Side-chain replacements in a nanobody against uroporphyrinogen-III synthase

The target is uroporphyrinogen-III synthase from Inhella: MPVSHWADKPPLVLTRPAAQQAAWQEALTALGVTVVGWPMIDIAPAHDPKSLTRAWHRLPDVDLVFFASPNAVAAVMAACPPGKVWPERAWAACVGPGSAEALRAAGVPSHKVLSPPSNGAQFDSEALWPILQRLAPWAGKAVLLLRGQGGREWLADRLRADGAFVEAEAVYQRQCPRPNAEQAAILQTLMAAQPEPLWLLSSSEAVSHWQTLAGPLPPLPVLATHPRIAAAARAAGLRVTEVLPTVQAVADAWHLHVAVPRQGGPAAP

The starting binder is a 115-residue nanobody: QLQLVESGGGLVQAGGSMRLSCAASRNSGIFSMGWHRQAPGKQRELVAKIIGQFTYYADSVKGRFTISRDNTKNTVYLQMNSLKVEDTAVYYCAAIDSRDGEEYWGQGTQVTVSS

The two are predicted to dock like this:
Amino acid sequence: MPVSHWADKPPLVLTRPAAQQAAWQEALTALGVTVVGWPMIDIAPAHDPKSLTRAWHRLPDVDLVFFASPNAVAAVMAACPPGKVWPERAWAACVGPGSAEALRAAGVPSHKVLSPPSNGAQFDSEALWPILQRLAPWAGKAVLLLRGQGGREWLADRLRADGAFVEAEAVYQRQCPRPNAEQAAILQTLMAAQPEPLWLLSSSEAVSHWQTLAGPLPPLPVLATHPRIAAAARAAGLRVTEVLPTVQAVADAWHLHVAVPRQGGPAAP
Amino acid sequence: QLQLVESGGGLVQAGGSMRLSCAASRNSGIFSMGWHRQAPGKQRELVAKIIGQFTYYADSVKGRFTISRDNTKNTVYLQMNSLKVEDTAVYYCAAIDSRDGEEYWGQGTQVTVSS
């Protein structure tokens, strides 16, 4: 991907996993954004291959299944036994519109999908919690959390405090990319480019992986789609702007970043 | 209306290799893509599918077939190695459109494995 042909506009660099980039690139390009991808997270199968077997075995017996990301939905649904349908008993919960769309496409009935409103400002477990509280009591209920390796225990702790039996399965891994020589050269070119590219961070792990790949980071300009991501990016010395995780908010921030000063007048506000 | 166009079929000797391609008419909004096959006198069966970066293979093809996706185009491939006469079938590309939840099919491509 030759970076030397960006017509004086620094690109927006998408760091989300490769499989998640096409919809974003298409939508941002429609809004006039110059966009390229450099994934800072590789998504890989679960370390324990029996995690998916256990998840499917448990599914008929649980009251709630929480999918921590679209990757969890994809991993679980790719392993779906032929002819299996979503059990009537189980709610399918998630925190973002991407996961909710994936659940419905996978055949989960729409009325069984729980998520924060798609037009809301917050897509995390804290935003999901009030929705789950409307389905109380949780005492004695069985909950299955499907997520990547690691992650926050916040939701599990809240449900356990309310008396639920919570099990978790790591159904995929997030890994630091292992770029080939061409990919590594592109990263270095993007990091050194002037005018500076704007980097969109969609996970705090992307920051850790970036540091692993490139060492200490210069204070490059970044967009963070969540306060936890912003905190990680600031700790790494990056120049952070927090944005809503929407195509429009990201496009608006990029247009401000690339704005050309007015000729013949004082510097614009 | 999602459209799928298969290519790459034909005649191959047992033990040989073949690569099928399936081009989708849209680059985004596709939940899953995959390959099914139907041998004469048999029911159509799932061969392989890909959702995001995760794959599934039928036991009869595991280790011999590989599904992959070109992230710059919405094209899915089926690399078929160590082909057997029993792999002879019409191979169909299928996709689930995430926007409407419906499954869409290509017209199929014939794969014939001769002994």
């Amino acid at each position: 991907m030759p970076v030397s042909h960006w017509a004086d506009k620094p690109p927006l660099v998408l760091t989300r996993p490769a499989a998640q980039q096409a919809a974003w690139q298409e939508a941002l390009t429609a809004l006039g954004v110059t966009v390229v991808g450099w994934p800072m997270i590789d998504i890989a199968p679960a370390h324990d291959p029996k995690s998916l077997t256990r998840a499917w075995h448990r599914l008929p017996d649980v009251d709630l299944v929480f999918f921590a990301s679209p990757n969890a939905v994809a991993a679980v649904m790719a392993a779906c036994p032929p002819g299996k349908v979503w059990p009537e008993r189980a709610w399918a919960a998630c925190v973002g519109p991407g996961s909710a769309e994936a659940l419905r496409a996978a055949g989960v009935p729409s009325h069984k999908v729980l998520s924060p409103p798609s037009n809301g400002a917050q897509f995390d477990s804290e935003a999901l919690w009030p929705i789950l509280q409307r389905l109380a009591p949780w005492a004695g209920k069985a909950v299955l959390l499907l997520r990547g390796q690691g992650g926050r225990e916040w939701l599990a702790d809240r449900l356990r405090a309310d008396g639920a039996f919570v099990e978790a399965e790591a159904v995929y891994q997030r890994q630091c990319p292992r770029p080939n020589a061409e990919q590594a050269a592109i990263l270095q070119t993007l990091m050194a480019a002037q005018p500076e590219p704007l980097w969109l961070l969609s996970s705090s792990e992307a920051v850790s992986h970036w540091q692993t790949l490139a060492g200490p980071l210069p204070p490059l300009p970044v967009l963070a789609t969540h306060p936890r991501i912003a905190a990680a990016a600031r700790a790494a010395g990056l120049r952070v702007t927090e944005v809503l995780p929407t195509v429009q908010a990201v496009a608006d921030a990029w247009h401000l970043h690339v704005a050309v000063p007015r000729q013949g007048g004082p510097a614009a506000p | 209306q999602l459209q799928l166009v298969e290519s790459g079929g034909g005649l191959v000797q047992a033990g040989g290799s073949m690569r099928l391609s399936c081009a989708a008419s849209r680059n985004s909004g596709i939940f899953s893509m995959g390959w099914h096959r139907q041998a004469p006198g048999k029911q159509r069966e799932l061969v392989a599918k890909i959702i995001g970066q995760f794959t599934y293979y039928a036991d009869s093809v595991k280790g011999r077939f590989t599904i992959s996706r070109d992230n710059t185009k919405n094209t899915v491939y089926l690399q078929m190695n160590s082909l057997k006469v029993e792999d002879t079938a019409v191979y169909y590309c299928a996709a689930i459109d995430s926007r409407d939840g419906e499954e869409y099919w290509g017209q199929g491509t014939q794969v014939t494995v001769s002994s």

The site is mostly helical and rich in alanine. It includes target A18 to E26, N71 to A78 and E101 to A106, along with strand residues I43 and Y172. Both chains are numbered sequentially, without an antibody numbering scheme. Every structure and outcome here is predicted, and none comes from measurement. Each mutant is made from the working design, meaning the best design so far.

Mutant 1. S98→T changes a CDR3 serine that rests against target E101. Relative to the starting design, the replacement is predicted to favor complex formation. T98 keeps the same partner, so the contacts do not explain the gain, though its branched side chain may steady the loop. T98 is carried forward.

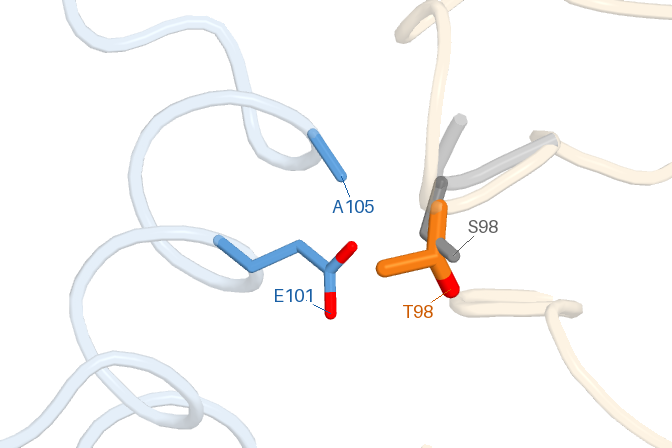
Binder S98→T near target E101 and A105, with the old side chain gray, the new one orange and target residues blue. In every panel, a dashed line is a polar contact in that particular model; the description keeps to bonds found in a majority of the models.

Mutant 2. G52→Y replaces a CDR2 glycine that grazes target A19, and I96→Y replaces a CDR3 isoleucine lying on target A105. The computed effect is unfavorable for binding. Y52 reaches target A19, Q20, P70 and A74, and Y96 stays on A105. However, binder F31 loses target M77, and binder T98 shifts from target E101 to A105. The added bulk may displace neighboring contacts.

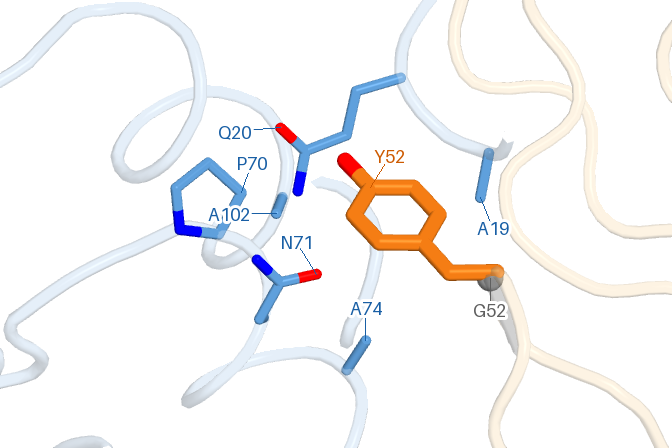
G52→Y among target A19, Q20, P70 and A74.

Mutant 3. S28→F replaces a CDR1 serine that touches target A22 and A23 and hydrogen-bonds to E26. In the prediction, this form performs far worse than the working design. It cannot be placed reliably on the target, so its contacts are unknown. Losing the hydroxyl beside E26 is a plausible cause.

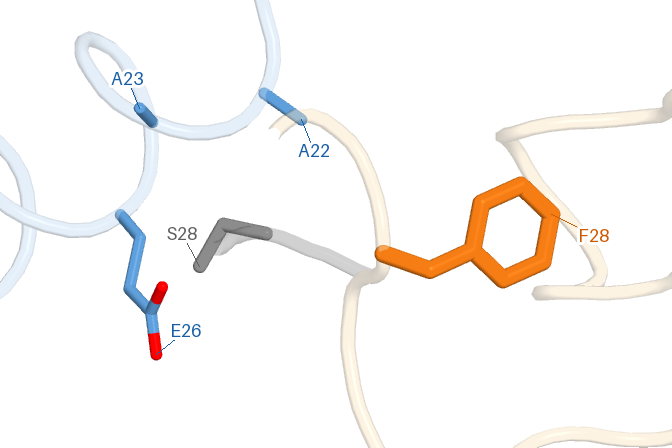
S28→F overlaid on the earlier pose, beside target A22, A23 and E26.

Mutant 4. F31→Q and F54→R remove two binder rings, the first lying on target M77, A102, A105 and A106, the second on I43, A74, A75 and Y172. The pair is predicted to disfavor complex formation strongly relative to the working design. No dependable arrangement emerges. Polar side chains probably suit these largely nonpolar patches poorly, although either replacement could dominate.

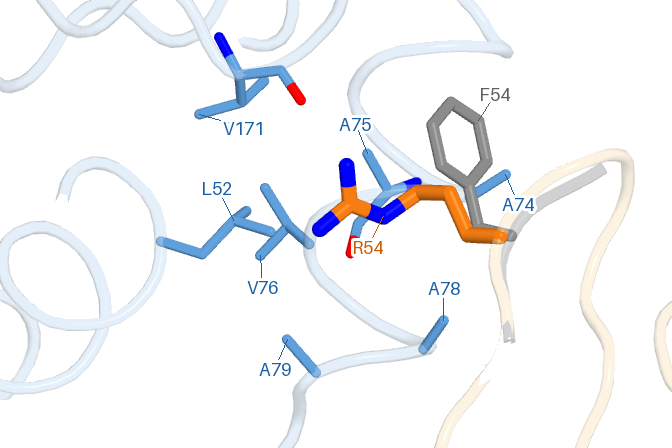
F54→R overlaid on the earlier pose, near target A74, A75 and A78.

Mutant 5. F54→L alters the CDR2 ring on target I43, A74, A75 and Y172, while T98→Y alters the contact with target E101. The expected effect on binding is very unfavorable, and the nanobody's position becomes uncertain. Leucine is hydrophobic but may cover the patch less well than a ring, or tyrosine may crowd CDR3.

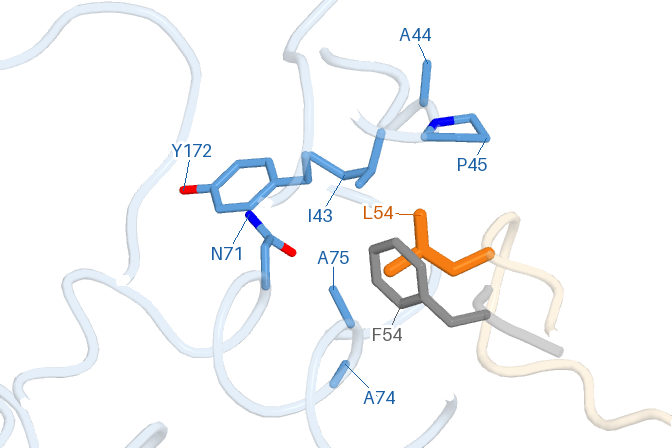
F54→L near target I43, A74, A75 and Y172.

Mutant 6. F54→V shortens the side chain on that same I43 patch, and T98→K brings a positive charge to the contact with target E101. This form is modelled as performing far worse than the working design. There is no trustworthy placement to show whether a salt bridge forms. Any such attraction may be outweighed by the missing ring.

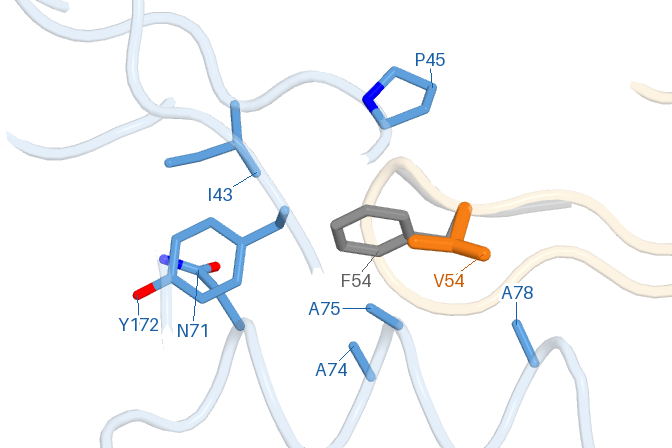
F54→V overlaid on the earlier pose, near target I43, A74, A75 and Y172.

Mutant 7. S28→D replaces the serine bonded to target E26, and Q53→G removes a CDR2 side chain touching target A19 and I43. Compared with the working design, complex formation is predicted to be strongly disfavored, and the new contacts are unresolved. Aspartate may repel E26, while glycine could give up packing and loosen the loop.

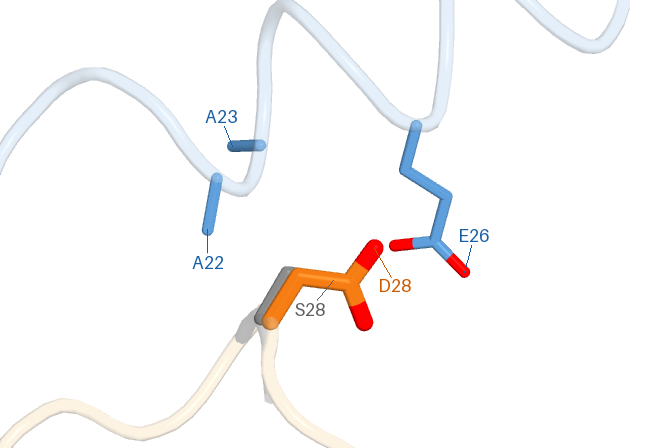
S28→D overlaid on the earlier pose, beside target A22, A23 and E26.

Mutant 8. S28→K and Q53→W enlarge the same two binder residues, which meet target A22, A23 and E26, and A19 and I43, respectively. The computed effect is very unfavorable for binding, with no convincing docked structure. A charge complementary to E26 is not enough in this pairing, perhaps because one or both side chains fit poorly.

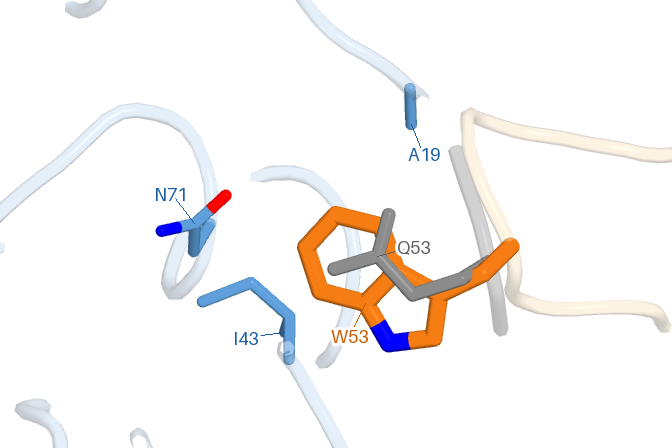
Q53→W near target A19, I43 and N71.

Mutant 9. K49→I replaces a CDR2 lysine that hydrogen-bonds to the backbone of target M77 and leans on A78. This form is predicted to perform far worse than the working design and has no well-defined place on the target. Isoleucine lacks both the reach and the amino group of lysine, so the lost hydrogen bond is a likely reason.

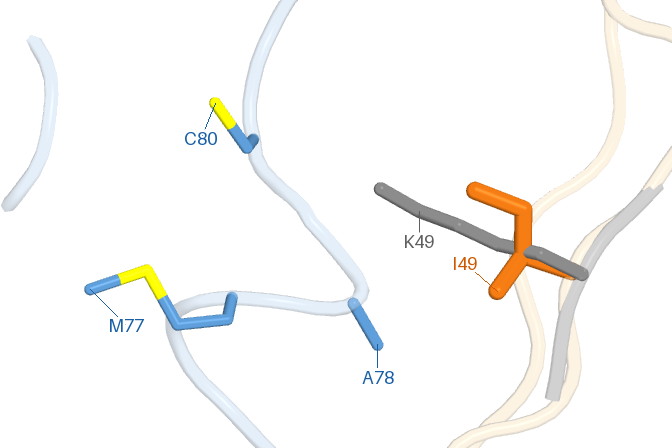
K49→I overlaid on the earlier pose, beside target M77, A78 and C80.

Mutant 10. I51→W enlarges a CDR2 residue seated against target A74, M77 and A78. Relative to the working design, it seems in the model to disfavor complex formation greatly. The bound geometry is uncertain, but tryptophan is probably too large to sit so close to the helix.

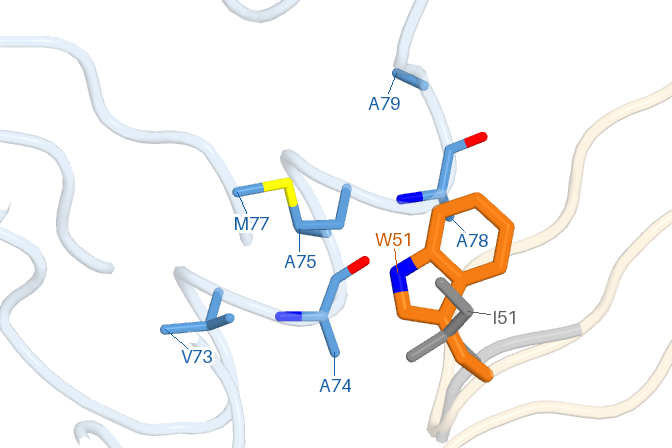
I51→W overlaid on the earlier pose, against target A74, M77 and A78.

Mutant 11. S28→Y changes the serine at target A22, A23 and E26, and G101→R changes a CDR3 glycine that only brushes target A105. The predicted effect is roughly neutral for binding, so the working design stays. Y28 touches E26 without the hydrogen bond. Binder R101 lies against target R104, despite their like charges, and hydrogen-bonds to target S110, while binder I96 loses A105. Gains and losses may cancel.

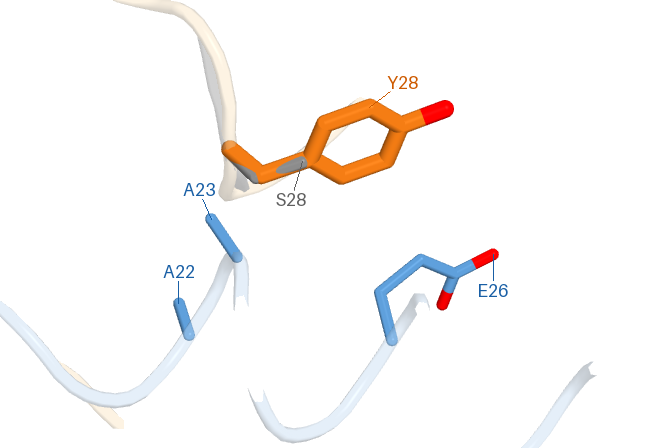
S28→Y beside target A22, A23 and E26.

Mutant 12. G52→N and G101→R give side chains to the binder glycines that skim target A19 and A105. This form is computed to perform better than the working design. N52 settles against target A19 and A74, while R101 contacts target R104 and A105 and hydrogen-bonds to S110. The added contacts plausibly outweigh repulsion between the arginines. Neither replacement is tested alone, and both are carried forward.

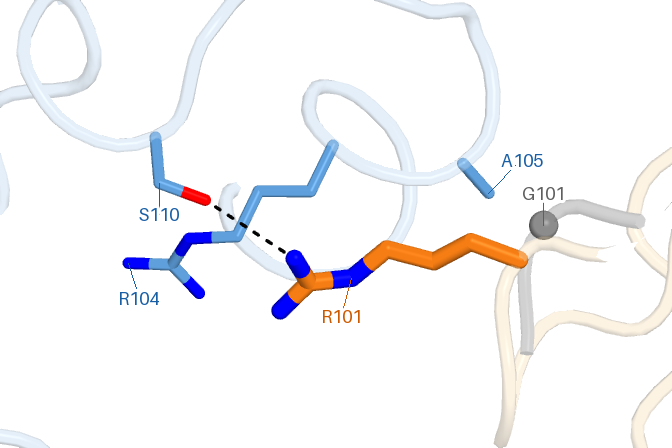
Binder G101→R beside target R104, A105 and S110.

Mutant 13. F54→A trims the ring on target I43, A74, A75 and Y172 to a methyl group. Relative to the new working design, it is predicted to disfavor complex formation sharply, leaving no reliable placement. This single replacement isolates position 54 and suggests that the ring's broad hydrophobic contact anchors CDR2.

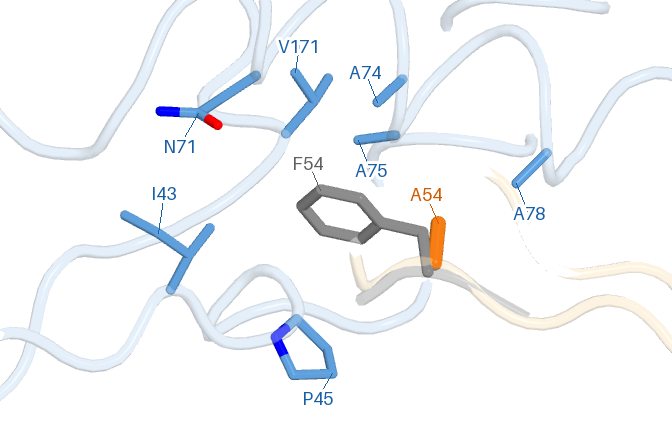
F54→A overlaid on the earlier pose, near target I43, A74 and A75.

Mutant 14. F31→Y adds a hydroxyl to the ring on target M77, A102, A105 and A106, and T98→S restores serine beside target E101. The modelled effect is unfavorable for binding. Y31 keeps the alanines but loses M77, S98 leaves E101 and only grazes A105, and binder R101 no longer rests on A105. The first mutant suggests that giving up threonine contributes, so the hydroxyl's own cost is unclear.

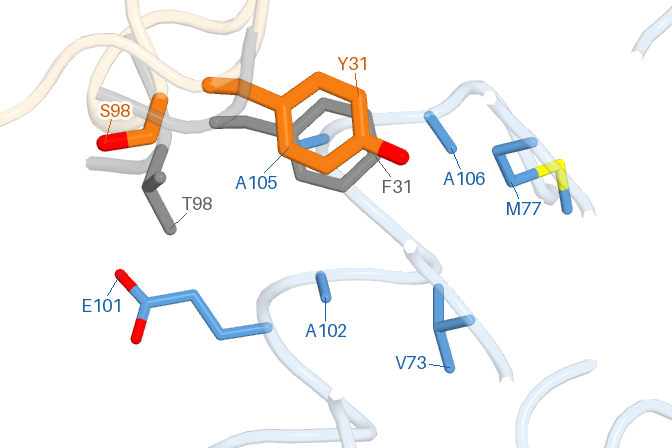
F31→Y and T98→S near target M77, E101, A102, A105 and A106.

Mutant 15. I51→T puts a smaller, polar residue against target A74, M77 and A78, and N52→V puts a branched, nonpolar one against A19 and A74. This form is expected to perform far worse than the working design, and its contacts cannot be assigned. Threonine may weaken hydrophobic packing, or valine may strain a backbone shape that glycine and asparagine allow.

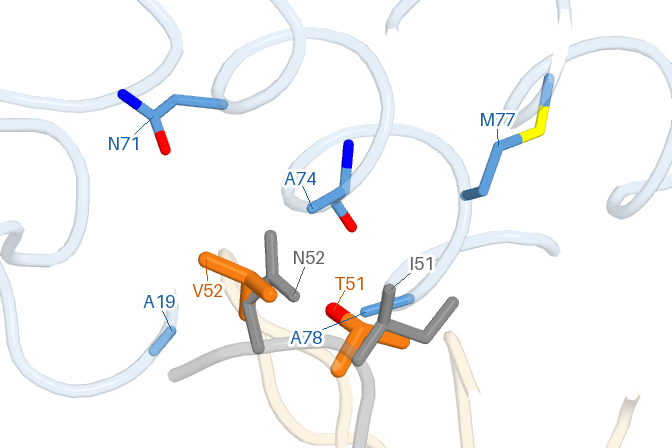
I51→T and N52→V overlaid on the earlier pose, near target A19, A74, M77 and A78.

Mutant 16. S28→M replaces the serine touching target A23 and bonded to E26, and F31→I replaces the ring on target M77, A102, A105 and A106. Together they are predicted to disfavor complex formation strongly relative to the working design. No clear binding arrangement remains. The missing hydrogen bond, the missing flat ring or both could be responsible.

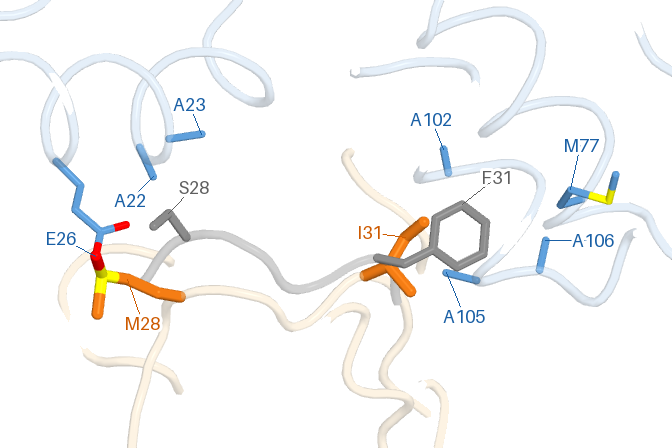
S28→M and F31→I near target A23, E26, M77, A102 and A105.

The best design overall carries G52→N, S98→T and G101→R. It is predicted to be far better than the start, with moderate confidence in its modelled interface.

Its sequence is: QLQLVESGGGLVQAGGSMRLSCAASRNSGIFSMGWHRQAPGKQRELVAKIINQFTYYADSVKGRFTISRDNTKNTVYLQMNSLKVEDTAVYYCAAIDTRDREEYWGQGTQVTVSS

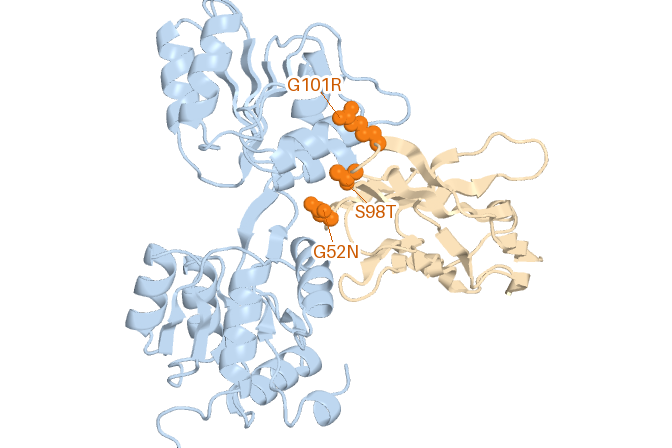
The final complex, with the target pale blue, the binder pale orange and the side chains that differ from the start as orange spheres.

Against this target, the predictions favor a closely fitted hydrophobic center. Binder F54 covers the patch around target I43 and Y172, a medium-sized I51 meets A74, M77 and A78, and F31 spans M77 and the alanines from A102 to A106. The case for F31 rests only on paired replacements.

Around that center, they favor hydrogen-bond donors: binder K49 for the backbone of target M77, and binder S28 for target E26. They also prefer threonine to serine at binder position 98, and N52 with R101 to the original glycines.

The changes to avoid are removing the ring at binder position 54, putting tryptophan at 51 and trading K49 for isoleucine. Replacing S28 is also risky, since only tyrosine, accompanied by R101, leaves predicted binding about level.